# A nanobody against an ArsR family regulator

The target is an ArsR family transcriptional regulator from Natronomonas.

Target sequence: MPDETELTEGDAGEPRWDEGALDAVSSPDALFRALANRTRRRVLGYLLEREDATFEELIDILTGWVASEGVVVGPDERRQLEIRLYHHHLPLLADSGLVAYDREEMEIRLETVPDAVADLIRFSTRIEQPPESE

Starting nanobody, numbered sequentially along the chain: QVQLVESGGGLVQPGGSLRLSCVDSRSTVRRSINNWYRQAPGKERELVAALLLLGSTDYADSVKGRFTISRDNAKNTVYLQMRDLKPEDTAVYYCNLSIFLSREPDPWGQGTQVTVSS

Structure prediction before any mutation:
Amino acid sequence: MPDETELTEGDAGEPRWDEGALDAVSSPDALFRALANRTRRRVLGYLLEREDATFEELIDILTGWVASEGVVVGPDERRQLEIRLYHHHLPLLADSGLVAYDREEMEIRLETVPDAVADLIRFSTRIEQPPESE
Amino acid sequence: QVQLVESGGGLVQPGGSLRLSCVDSRSTVRRSINNWYRQAPGKERELVAALLLLGSTDYADSVKGRFTISRDNAKNTVYLQMRDLKPEDTAVYYCNLSIFLSREPDPWGQGTQVTVSS
């Protein structure tokens, strides 16, 4: 398993849970592990609406979300996000069957997923939405 | 298959400079993170410098301000400019590409020796 911090709950869930509804991810535990990180939820939510994005677009969107929370994103913080997205988050999402890279278009794309998986992504992004007080 | 060839190493006195080159025969440098690693005898291989996909750089603390990573896309070449070299910089230097979302092992060069001694 890649980053155990990303999988910290000590979840011993069964990999055979209702596999027909989550074929694209292979198990509910794998799907929940993919969703157990703020950056990954934001990436998946964006791709669910837009289908695809370049690496730079994802970095721009993610820094925009952090800025909307009142946090200044300097060059060092942006560079760390680039490193984590490139080396950890996107590979984890690809290994989970949720995203692919289209080398011809140079874009990250959401894989075709069962409706149940898409619904879970949608629900998870409601928690990440900016405050409505505006 | 991606093939990487390092060059530019050699023997240099403390305070001297060298520029390492890494030529990529398959033109993948612009679509990957470009890395330089080094390995001194008896030590673990360590990351020295990285040129990230969007152009940012990252350096090991021990080389900040002395080493500069750069890329020439027209020549499919990654450089490591090393200045103010010290005996502790003695190592075999390797270039490596972290190819975006590749299931294949990342390609490595065969290494070039840098020796800093009086």

All structures and binding effects described here come from computation, and none has been measured.

## Around the target's Y86 and R103

The first step is S98Y, in the nanobody's CDR3, and the variant is expected to be a far weaker binder than the starting design. S98 makes a backbone hydrogen bond with the target's Y86, whereas with tyrosine here the nanobody cannot be placed reliably on the target. A backbone bond needs a close approach, which a bulky ring plausibly obstructs. The starting sequence remains the working design.

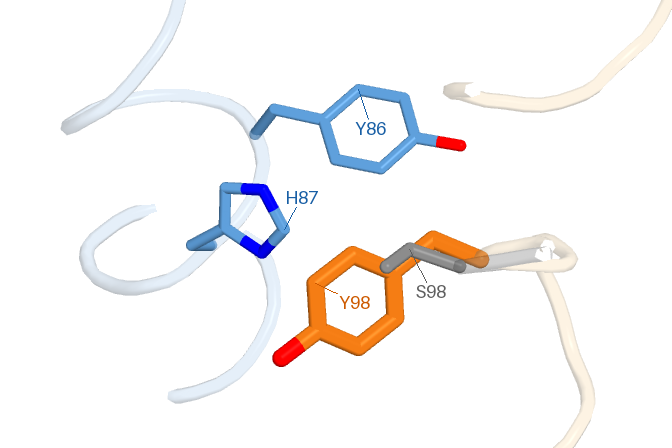
S98Y overlaid on the earlier design's pose, with the old side chain in gray, the new one in orange and the target's Y86 and H87 in blue. In every panel, a dashed line is a polar contact in that particular model; the text goes by what most predictions agree on, which may be fewer bonds.

R31T, in CDR1, outperforms the starting design in silico. The arginine only grazes the target's Y86, R103 and M106, while threonine settles against R103 and M106. Nearby, binder R30 gains a hydrogen bond to the backbone of target E104, and binder I99 comes to rest on target R103. Removing a long, positive side chain from beside a target arginine may let the loops draw closer. R31T enters the working design.

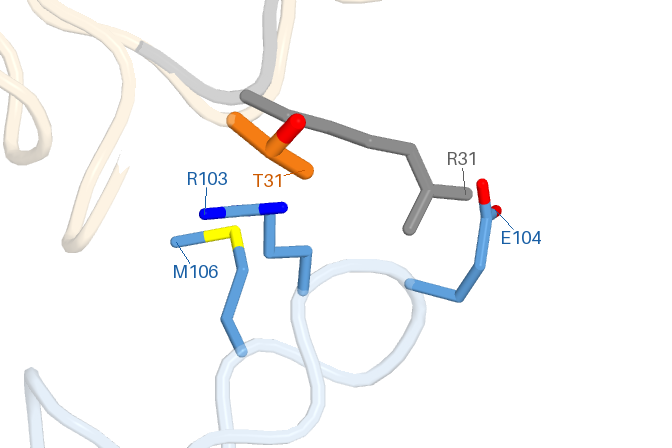
R31T with the target's R103, E104 and M106.

## CDR2 and the target helix bearing R79 and Y86

With L52M in CDR2, the nanobody is expected to be a weaker binder than the working design. Leucine lies against both R79 and I83 of the target, but methionine keeps only I83. A new hydrogen bond from binder S56 to target E82 apparently does not make up the difference. Branched leucine may fill this patch better than the slimmer, more flexible methionine, and L52 stays.

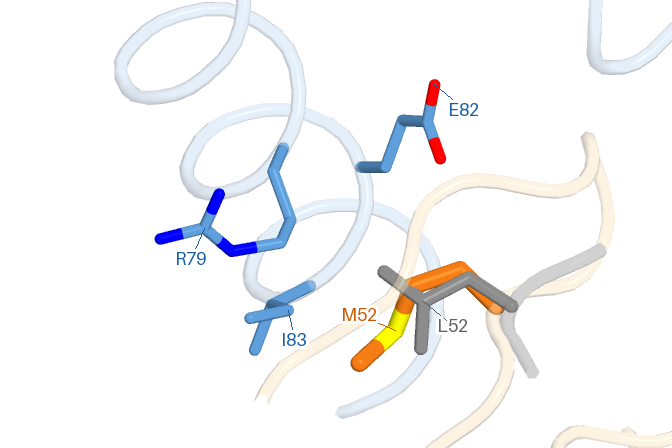
L52M beside target residues R79, E82 and I83.

Back in CDR3, S98I underperforms by a wide margin in silico. Serine's backbone hydrogen bond with target Y86 gives way to a complex too uncertain to interpret. An aromatic and a branched aliphatic replacement have now fared alike, which suggests that the position needs a small residue, perhaps serine in particular. The mutation is dropped.

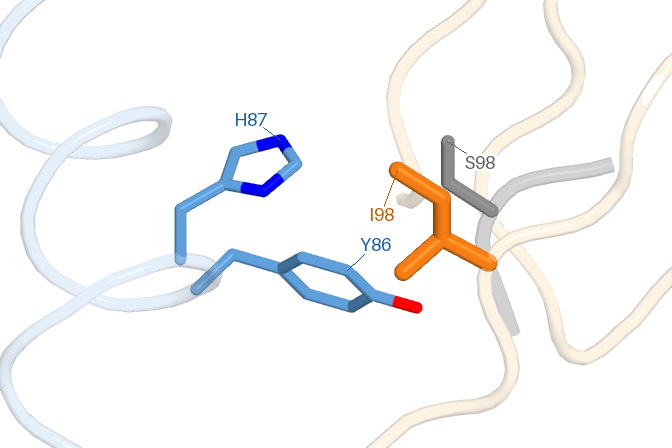
S98I with the target's Y86 and H87.

The CDR1 mutation S32A is expected to give a weaker binder. Serine and alanine both merely brush the target's Y86, so the contacts do not explain the loss. The hydroxyl might help shape the loop, and the working design keeps it.

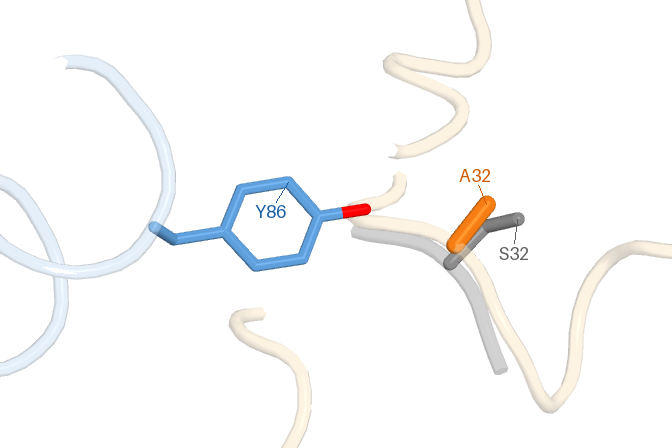
S32A next to the target's Y86.

Shortening a CDR2 side chain with L54V makes the design underperform heavily in silico. L54 sits among the target's F55, E56, I59 and E82, bridging two helical stretches, and the valine variant has no dependable binding geometry. Valine is also hydrophobic, but it branches closer to the backbone and probably cannot reach as far toward F55 and I59. Leucine is retained.

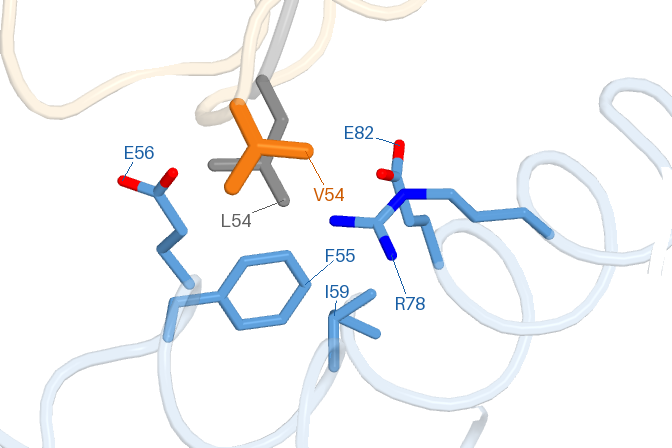
L54V among target residues F55, E56, I59, R78 and E82.

D58Y, also in CDR2, is expected to make a much weaker binder. In the working design, D58 forms a salt bridge with the target's R79. Tyrosine finds no lasting partner on the target, and the contact between binder I99 and target R103 disappears too. The charge pair may therefore help hold the whole nanobody in register, something a neutral ring would do poorly. D58 stays.

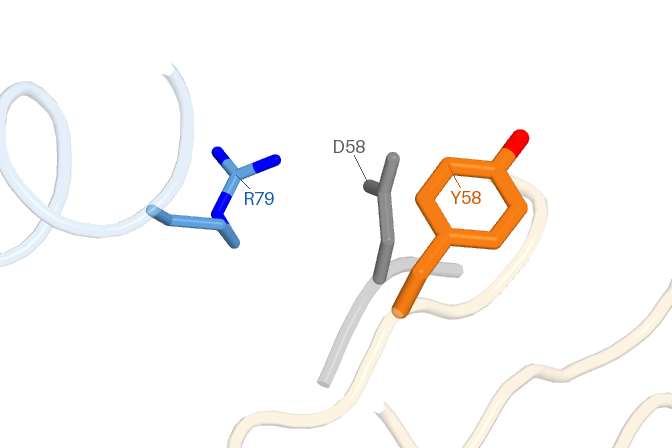
D58Y with the target's R79.

## The surface between the target's Y86 and M106

In CDR3, I99W greatly underperforms the working design in silico. Isoleucine leans on the target's R103, but with tryptophan the prediction settles on no convincing arrangement. The likeliest reading is that the indole is too large for the space beside that arginine, and the mutation is set aside.

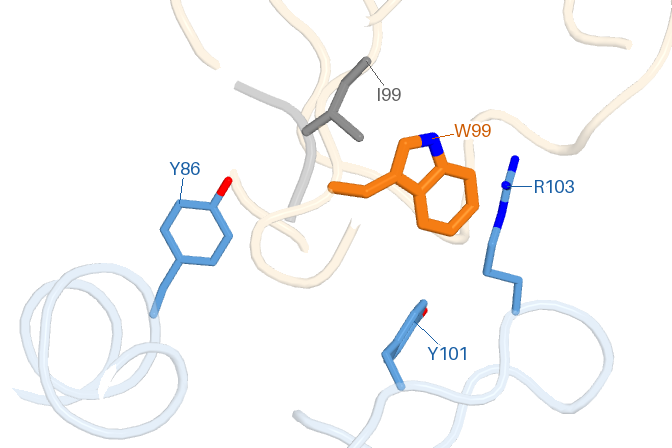
I99W near target residues Y86, Y101 and R103.

The next step combines L53V in CDR2 with I99P in CDR3, and the result is expected to be a stronger binder. L53 touches the target's F55, Y86 and M106, and valine keeps Y86 and M106 while letting go of F55. Proline gives up isoleucine's contact with target R103 and only skims Y86. Meanwhile, binder T31 gains a backbone hydrogen bond with that same tyrosine.

The smaller side chains may let CDR1 sit closer, and proline may stiffen CDR3 in a useful shape. Neither mutation is tested alone, so the credit cannot be divided. Both join the working design.

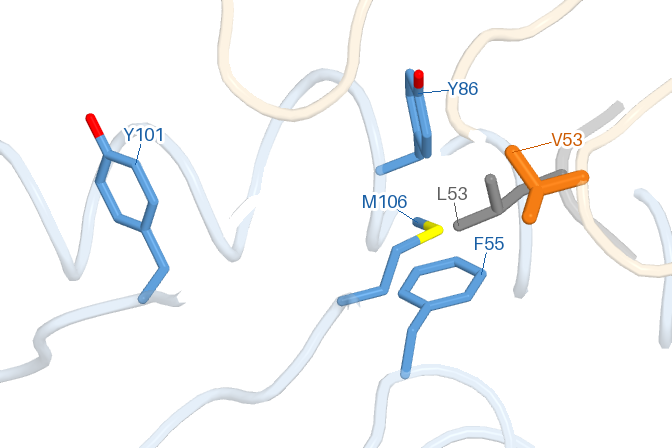
L53V with the target's F55, Y86, Y101 and M106.

T31L, in CDR1, underperforms sharply in silico. Threonine now has its backbone hydrogen bond with target Y86 and rests against M106, whereas the leucine variant cannot be positioned with any certainty. Threonine has come out ahead of both arginine and leucine, so charge alone is unlikely to be the explanation. A short side chain, perhaps with a hydroxyl, seems to suit the site, and T31 is kept.

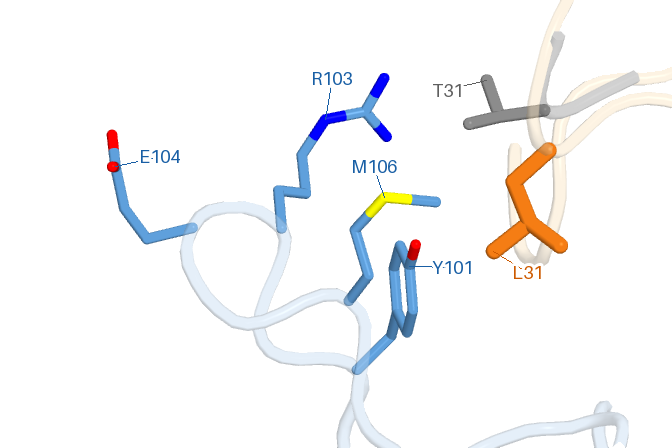
T31L beside target residues Y101, R103, E104 and M106.

## The edge of CDR2

T57I performs about the same as the working design in silico. Either residue makes only glancing contact with the target's R79, so exchanging a hydroxyl for more hydrocarbon probably changes little that the target can sense. The mutation is not carried forward.

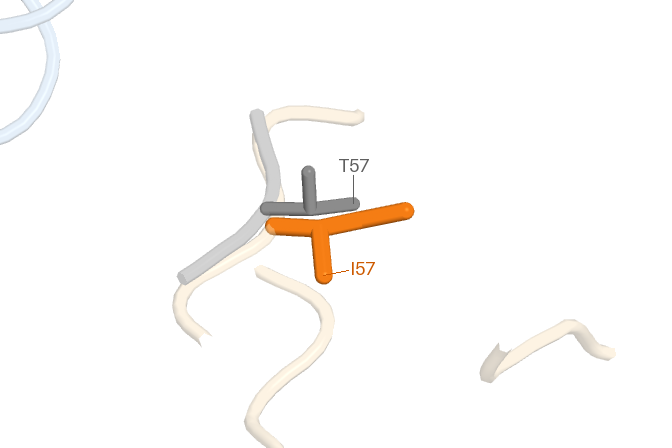
A close view of T57I in the nanobody.

## CDR1, CDR3 and the target surface from Y86 to R103

Together, I33M in CDR1 and F100T in CDR3 are expected to yield a far weaker binder. I33 lies against the target's Y86 and H87 and makes a backbone hydrogen bond with Y86. F100 nestles among target F55, Y86, L90, M106 and I108, with backbone hydrogen bonds to Y86 and R103. The double mutant has no trustworthy placement. Threonine would leave much of that hydrophobic pocket empty, but the methionine could also be responsible, and this step cannot separate them. Neither is kept.

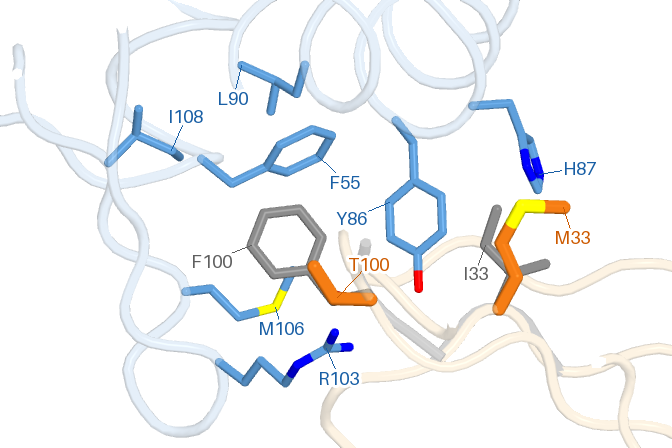
I33M and F100T overlaid on the earlier design's pose, with target residues F55, Y86, H87, L90, R103, M106 and I108.

L101M, in CDR3, outperforms the working design in silico. Like leucine, methionine contacts the target's L90, P91 and Y101 and makes a backbone hydrogen bond with target R103. The partners are unchanged and do not account for the gain, although a flexible, unbranched chain may mould itself better to this nonpolar surface. The working design takes on M101.

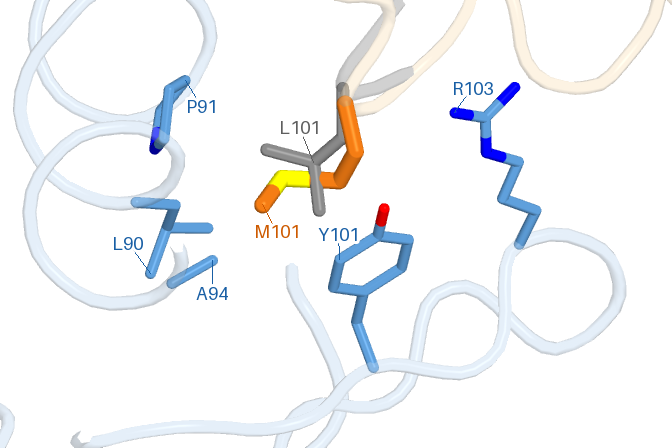
L101M with the target's L90, P91, A94, Y101 and R103.

One residue away, F100D is expected to produce a much weaker binder. Phenylalanine fills the pocket formed by target F55, Y86, L90, M106 and I108, while aspartate leaves the model without a credible binding mode. This time position 100 changes alone, so the loss can be assigned to it. Aspartate, like threonine, is small and polar, and burying its charge would probably add to the cost of losing the ring. F100 remains.

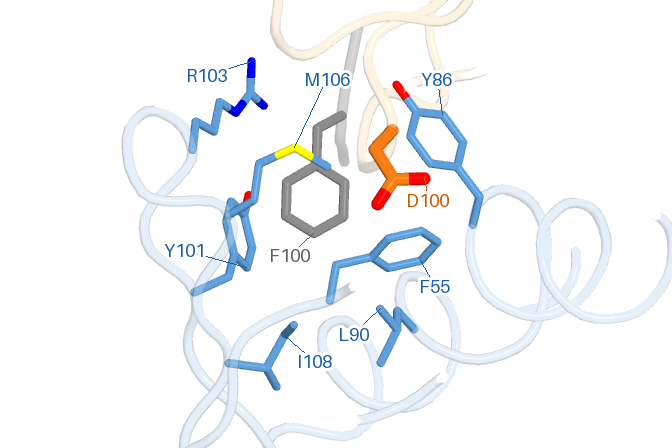
F100D overlaid on the earlier design's pose, among target residues F55, Y86, L90, Y101, R103, M106 and I108.

In CDR1, S32T underperforms in silico. Threonine, like serine, has only a marginal contact with target Y86, so again the contacts offer no explanation. Removing the hydroxyl and adding a methyl group beside it are both unfavorable, which may reflect a preference of the loop itself for serine. S32 stays.

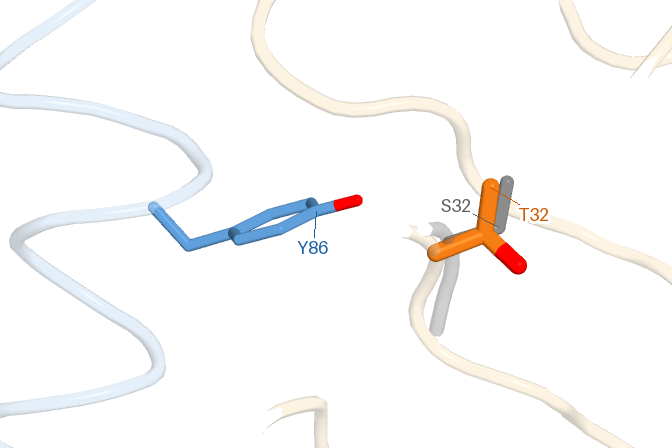
S32T beside the target's Y86.

## The whole interface

The best design of the run carries R31T, L53V, I99P and L101M. It is expected to be a far stronger binder than the starting nanobody, and its interface is predicted with confidence.

Final sequence: QVQLVESGGGLVQPGGSLRLSCVDSRSTVRTSINNWYRQAPGKERELVAALLVLGSTDYADSVKGRFTISRDNAKNTVYLQMRDLKPEDTAVYYCNLSPFMSREPDPWGQGTQVTVSS

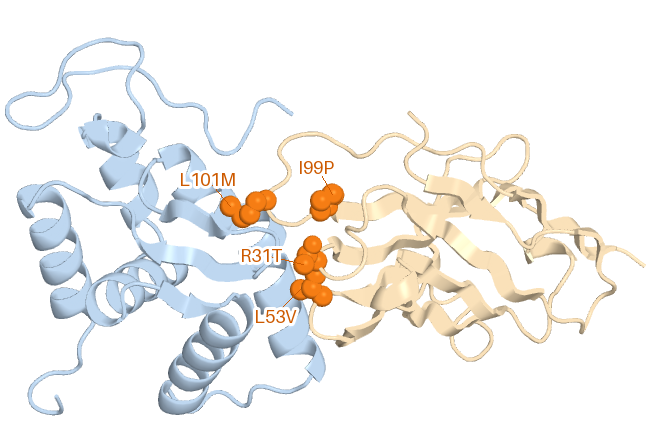
The final complex, with the target in pale blue, the nanobody in pale orange and the side chains that differ from the start as orange spheres.

The predictions favor a binder that closes around the target's Y86, with backbone hydrogen bonds from binder T31, I33, S98 and F100. The neighboring hydrophobic contacts call for particular shapes. Phenylalanine at binder position 100 fills the pocket beside Y86, methionine at 101 covers target L90, P91 and Y101, leucine at 54 reaches target F55 and I59, and leucine at 52 lies along target R79, E82 and I83. Valine at 53 and proline at 99 are favored as a pair.

Complementary charges surround this core in the model. Binder D58 pairs with target R79, binder R30 with target E104, and the binder's own R103 with target D95, although only the first of these is probed by mutation.

The predictions also favor compact residues at binder positions 31, 32 and 98: threonine, serine and serine. They argue against added bulk there or at 99, a shorter side chain at 54, an aromatic ring in place of the acid at 58, and a small, charged residue in place of the phenylalanine at 100.